# Editing a nanobody against Pseudomonas phosphomannomutase

Target, phosphomannomutase (possibly a single domain): MVERMGLFPSSGEICRQVTDPLAVLERIKTLHAALALEIDEVEGLKLVLNDWRCKLRISPTESAISLHVESRGDVALMQAKTSELLDQIDGRRGEHAGL

Starting nanobody: QVQLVESGGGLVQPGGSLRLSCAASGFDFRYYGMTWVRQAPGKGPEWIATITLLGTPKYDDSTKGRFTISRDNAKNTLYLQMTSLKPEDTALYYCAKGRSRFSGYGGLDYDYRGPGTQVTVSS

Predicted starting complex, target first:
């Protein structure tokens, strides 16, 4: 892969402690699946969108979610989506009561 | 110790229906994909359906539309609703636990299975 050229900017793997990992995966799916071109649940939740994609996995210990975000040639987009997803994993900004 | 115990098999006429159940214990059922596999005498195992930990089903093309996989995490139970049964569906049906947490789809990629329940479709 052409990693040194920056064609697919990546967040790397980011881990977050969460109270209910299954609920987090369900929330992320609900918030993003309508615009996803591909959804894969083989190893957690993988969403592919037009210019970016993400993968979430529940750690073996049940208390953590790992997140990986990648974009097509757009570092700012990757960083923005990473921040958005981390907020949604943590239950902040972008979350509405009743959702 | 992981245990999977299937039930609900039996003899049924072509076109009939059966509901299979699989009672699971010895592991946290919520965090694993679960699978139904069948095996006729003298043949290799055949993947039927998998349901992910998020509740998303996947089916083999040969049974799609006739079989429905579901799970009840509160009861630690996996189900297979079978309809429009054909003689070709005659087999030992067993449920299987995904190998690792989050291994929700992969056909025959499992680490434990039950002894199975016999389904026989005959007129």

The site combined a target helix carrying L22, L25, E26 and K29, an acidic loop from E41 to G44, and neighbouring strands. All structures and outcomes here were computed, not measured in a lab. Numbering runs sequentially along each chain, with no antibody scheme. A script chose the edits, all in the binder, and each variant was built on and compared with the incumbent, the best design so far.

## Contacts with the target helix and E62

The first variant combined Y31P and L54H. Y31 had rested against target L22 and E62, and L54 against target L25 and E41. In the computational screen, the pair was predicted to weaken binding greatly. No reliable pose emerged, but proline may have distorted CDR1, and histidine was probably a poor substitute beside a leucine.

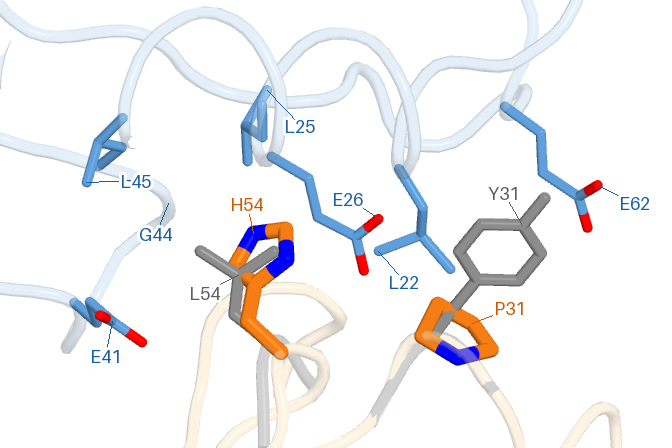
Y31P and L54H laid onto the earlier pose near target L22, L25, E41 and E62, with old side chains gray, new ones orange and target residues blue. Here and below, any dashes link polar atoms that lie close in one sampled model; the description keeps to bonds found in a majority of the models.

Next came D28R and T56R. D28 had sat near the like-charged target E62, while T56 hydrogen-bonded to target K29 and E41. The predicted hold on the target became much looser, and the binder could not be placed with confidence. Any relief of repulsion at position 28 may have been outweighed by putting a long cation beside target K29.

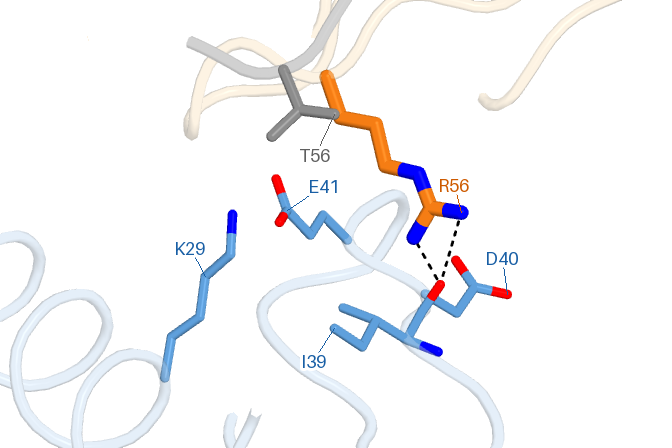
T56R beside target K29, D40 and E41.

Y31W enlarged the ring touching target L22 and E62, while R101G removed a salt bridge to target E62 and a hydrogen bond to the target P60 backbone. My reading of the prediction was that binding weakened. The new contacts were uncertain, so either the bulkier ring or the missing arginine could have been responsible.

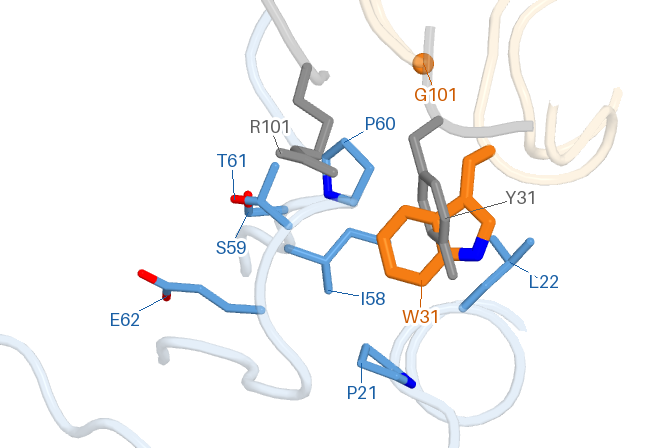
Y31W and R101G near target L22, P60 and E62.

## CDR2 and target E41

T52S came with G98R. T52 had leaned on target E41 and hydrogen-bonded to it, whereas G98 had no consistent partner. In this mutant, predicted binding was enhanced, and it became the incumbent.

S52 kept the hydrogen bond, and R98 made no lasting contact. Binder Y31, L54 and F102 picked up target P60, E26 and L25, respectively, while the interactions with target E62 disappeared, including the salt bridge. Dropping a methyl group may have let CDR2 settle differently, though neither edit was tested alone.

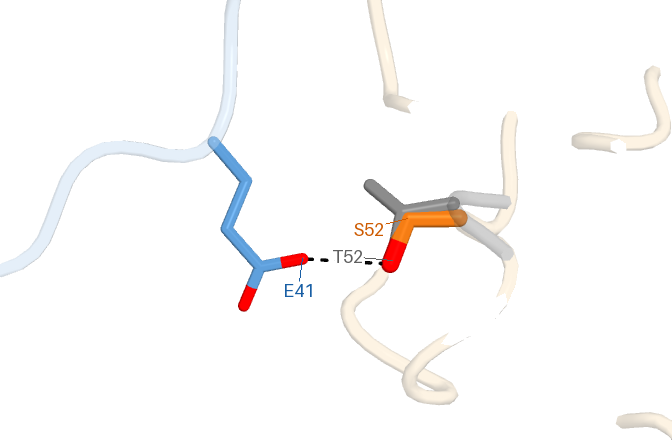
T52S beside target E41.

L54A and T56K followed. L54 had nestled among target L25, E26, E41 and L45, and T56 still bridged target K29 and E41. Per the model, the pair probably impaired recognition severely. There was no dependable pose to inspect, but alanine likely left a hydrophobic gap, and lysine brought positive charge toward target K29.

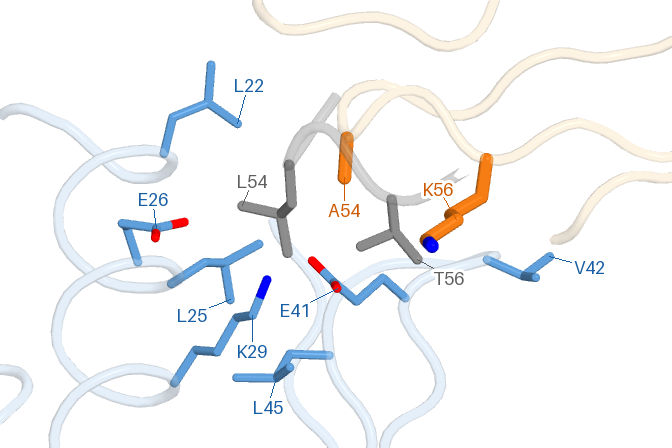
L54A and T56K among target L25, E26, K29, E41 and L45.

## CDR3 along the acidic loop

F102L and Y105L replaced aromatic residues in CDR3. F102 had covered target L25, E41, E43, G44 and L45, and Y105 lay against target V42 and E43. The screen predicted weaker binding. In a shifted pose, L102 only grazed target R57, L105 had no regular partner, and binder S103 lost its hydrogen bonds to target E41. Leucine apparently could not replace the broad face of one or both rings.

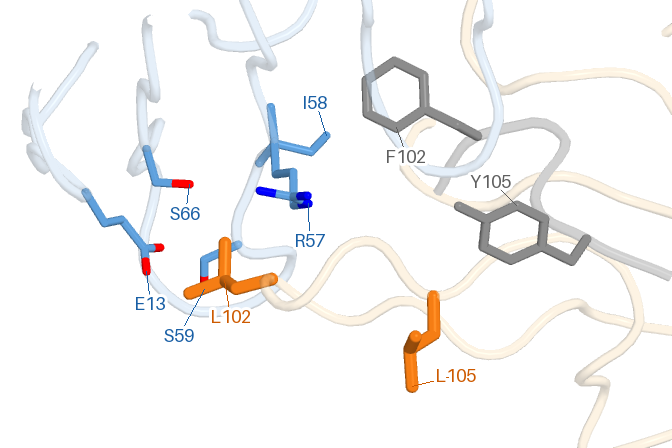
F102L and Y105L near target R57, I58 and S59, with the old binder laid onto the new pose.

Another variant paired S103R with Y105H. S103 had hydrogen-bonded to the backbone of target E41, and Y105 had touched target V42 and E43. The modelled effect was a looser hold. The binder moved, neither new residue kept a stable contact, and its F102 came away from target L25 and E41. This pose may have needed a small residue against the target backbone, a larger ring over the valine, or both.

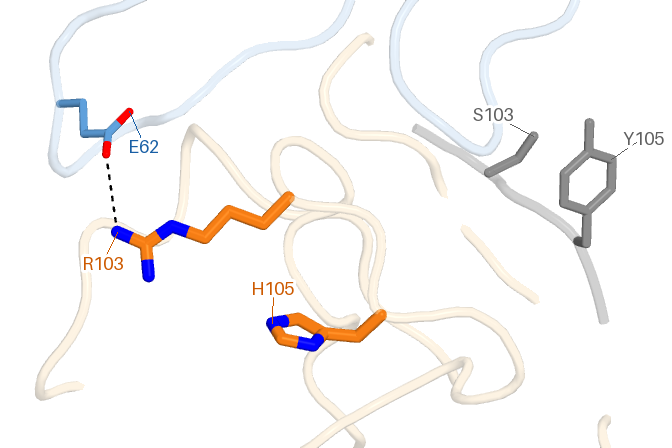
S103R and Y105H with target E62, the old binder overlaid on the new pose.

T56Y and Y105L altered the threonine bonded to target K29 and E41 and the ring over target V42 and E43. Going by the computation, I expected far weaker binding. The complex was too uncertain to read. Tyrosine retained a hydroxyl at position 56, but probably held it too far out to reproduce threonine's bonds.

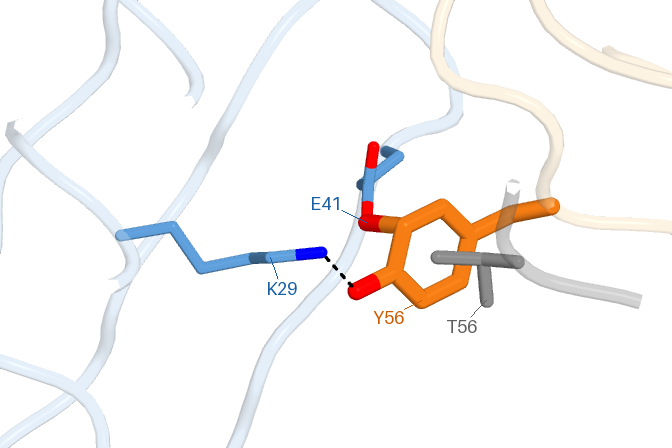
T56Y beside target K29 and E41.

K58E was tried with F102L. K58 had only brushed target V42, while F102 lay across target L25, L45 and the acidic loop. This mutant's computed binding was sharply diminished, with no trustworthy pose. Adding negative charge near an acidic loop could have compounded the loss of the ring.

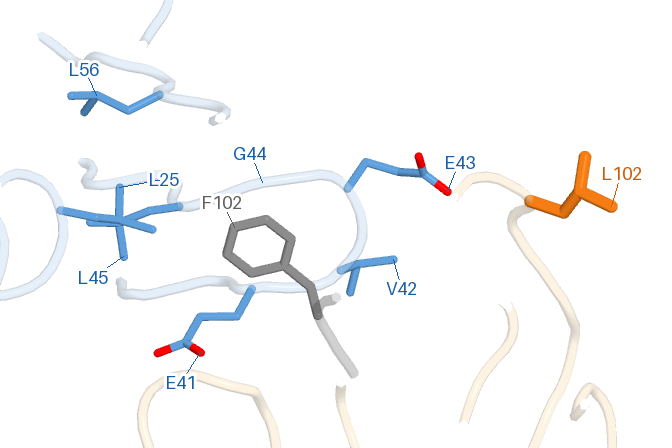
F102L laid onto the earlier pose near target L25, E41, E43 and L45.

## From target L22 across to E41

Y31R and T56N came next. Y31 now sat against target L22, I58 and P60, and T56 remained bonded to target K29 and E41. According to the model, recognition was probably badly impaired. No clear arrangement emerged, but arginine seemed ill suited to that nonpolar patch, and asparagine, though polar, lacked threonine's shape.

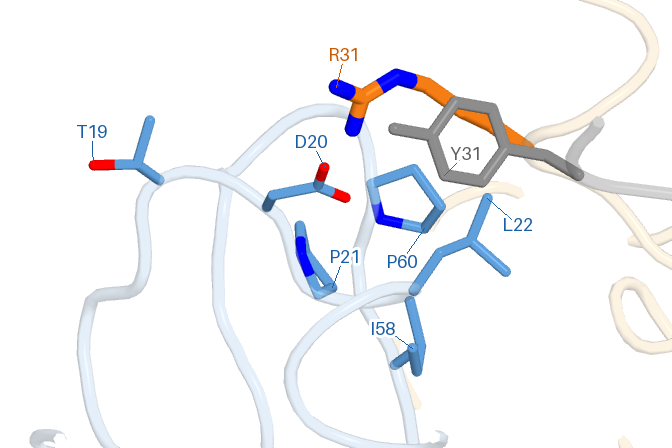
Y31R near target L22, I58 and P60.

S52T restored the original threonine at a hydrogen bond to target E41, while F102L again removed the ring spanning target L25 and the acidic loop. In the screen, this was predicted to weaken binding. T52 kept the bond and pressed against the glutamate, but the pose changed. L102 scarcely reached target E43, and binder S103 and G104 lost their backbone pairing with target E41 and V42. I suspected F102L, which fared poorly with every partner edit, although it never appeared alone.

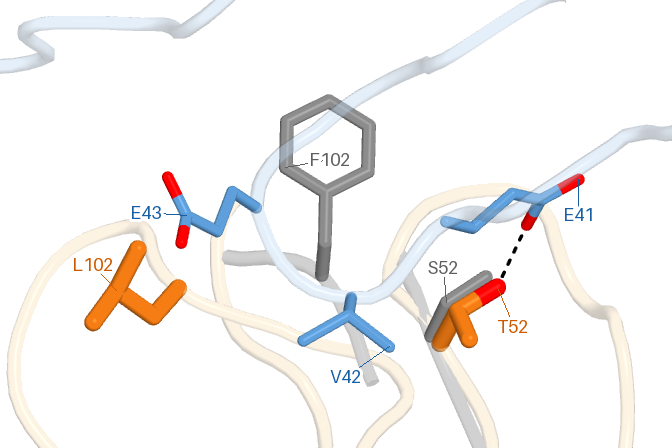
S52T and F102L near target E41, V42 and E43, with the old binder laid onto the new pose.

L53M and S103Q changed a leucine touching target L22 and the serine bonded to the target E41 backbone. The predicted hold was far looser. The binder's placement was unresolved, so contacts could not explain why. Glutamine, like arginine earlier, may have been too long for position 103.

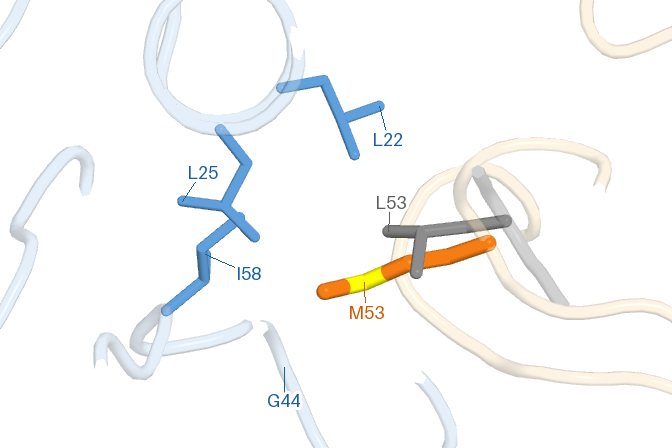
L53M near target L22, L25, G44 and I58.

Y31A removed the ring lying on target L22, I58 and P60, and T56K replaced the hydrogen-bonding partner of target K29 and E41. My expectation from the prediction was a large loss of binding. No convincing pose was found. Lost nonpolar contact and a lysine crowding target K29 were both plausible causes.

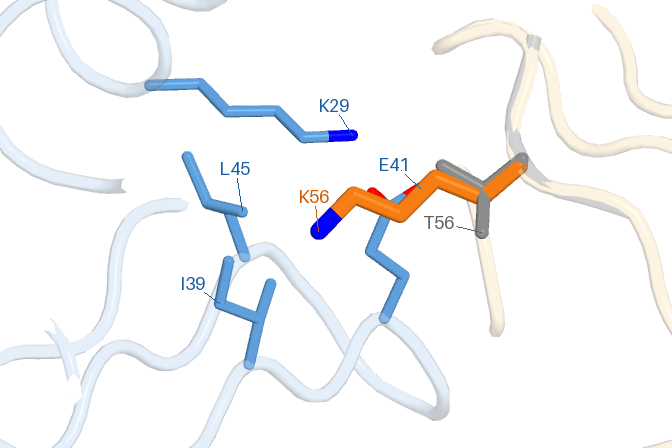
T56K laid onto the earlier pose near target K29, E41 and L45.

## Around target V42 and E43

S100G and G106Y changed CDR3 residues that had no persistent contact with the target. The mutant showed enhanced binding in the prediction and became the incumbent.

The pose shifted. The G100 backbone hydrogen-bonded to target E43 and R57, while Y106 hydrogen-bonded to target D40 and lay against target V42. Binder T50 and S52 also met that valine, and binder L53 reached target E43. In exchange, binder R101 left target P60, and binder F102 left target L25 and E41. Glycine may have let the backbone turn toward polar partners while tyrosine supplied both a ring and a hydroxyl, but their contributions could not be separated.

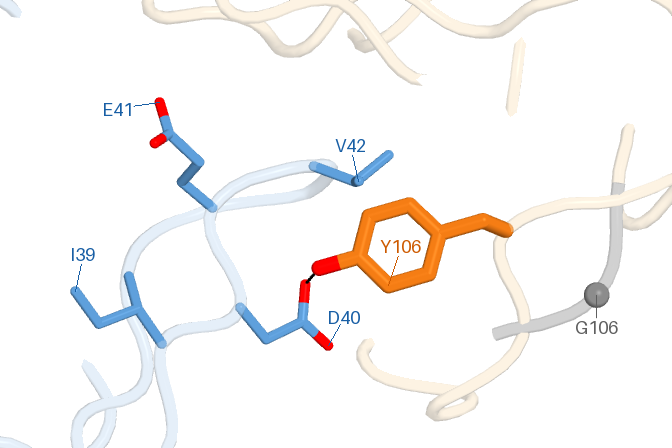
G106Y near target D40 and V42, with the old binder laid onto the new pose.

K58Y was combined with the reversion R98G. K58 had no steady partner in this pose, whereas R98 now touched target V42 and formed a salt bridge with target E43. Per the model, the pair probably enhanced recognition, and both edits were carried forward.

Y58 only skimmed target E41 and V42, and G98 hardly met target E43. Elsewhere, binder G33 gained a backbone hydrogen bond to target E43, and binder Y106 settled against the same glutamate. Binder L53 paired backbones with target V42 while leaving target L22 and G44. Removing the arginine may have made room for the target loop to sit closer, repaying the lost salt bridge, though K58Y could also have contributed.

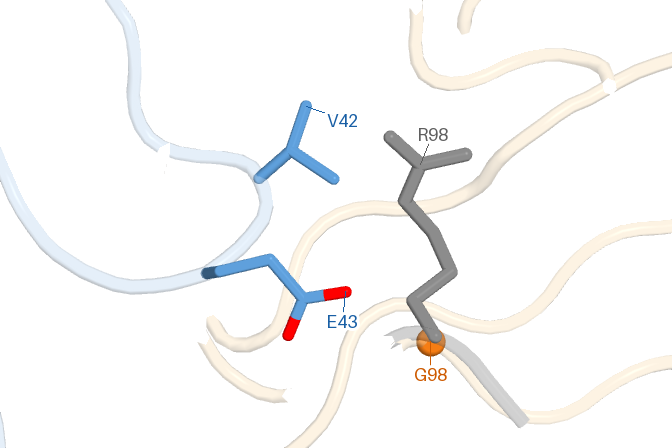
R98G beside target V42 and E43.

G33R came with L54N. The G33 backbone had hydrogen-bonded to target V42 and E43, and L54 had rested on target L25, E26 and E41. The screen predicted much weaker binding and gave no reliable pose. Arginine probably obstructed the close backbone approach, and asparagine, like histidine and alanine before it, offered less nonpolar surface than leucine.

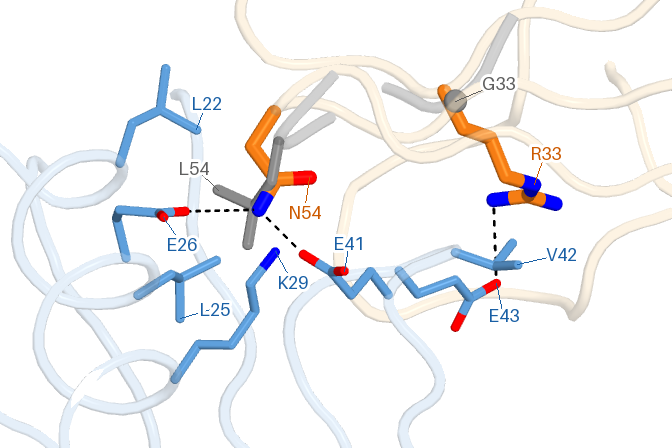
G33R and L54N near target L25, E26, E41, V42 and E43.

## The whole interface

The best design carried T52S, K58Y, S100G and G106Y, and was predicted to bind far better than the starting nanobody.

Its sequence: QVQLVESGGGLVQPGGSLRLSCAASGFDFRYYGMTWVRQAPGKGPEWIATISLLGTPYYDDSTKGRFTISRDNAKNTLYLQMTSLKPEDTALYYCAKGRGRFSGYYGLDYDYRGPGTQVTVSS

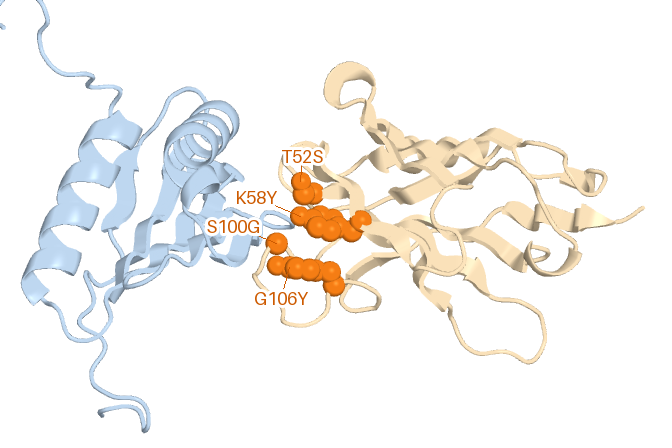
The final complex, with the target pale blue, the binder pale orange and side chains that differ from the start as orange spheres.

The predictions favored a close fit around the target's D40 to E43 stretch, although paired edits left each positional preference an inference. Small hydroxyl residues at binder positions 52 and 56 hydrogen-bonded to target E41. Binder G33, L53 and G100 held the loop through their backbones, with glycine at 98 apparently leaving room. Binder Y106 covered target V42 and E43 while bonding to target D40.

Around that polar centre, the predictions favored substantial nonpolar side chains: tyrosine at 31 for target L22, I58 and P60, leucine at 54 for target L25, and phenylalanine at 102, which ended up against target D40, G44, L45, K46, K55 and R57.

They argued against longer or positively charged residues at binder position 56, small or polar ones at 54, bulk at 33, and replacing Y31 or F102. Variants altering binder S103 or Y105 also fared poorly, though only the earlier pose was tested. Salt bridges to target E62 and E43 appeared dispensable, so the predictions favored close backbone hydrogen bonds and well-fitted nonpolar contacts over simply matching this acidic site with positive charge.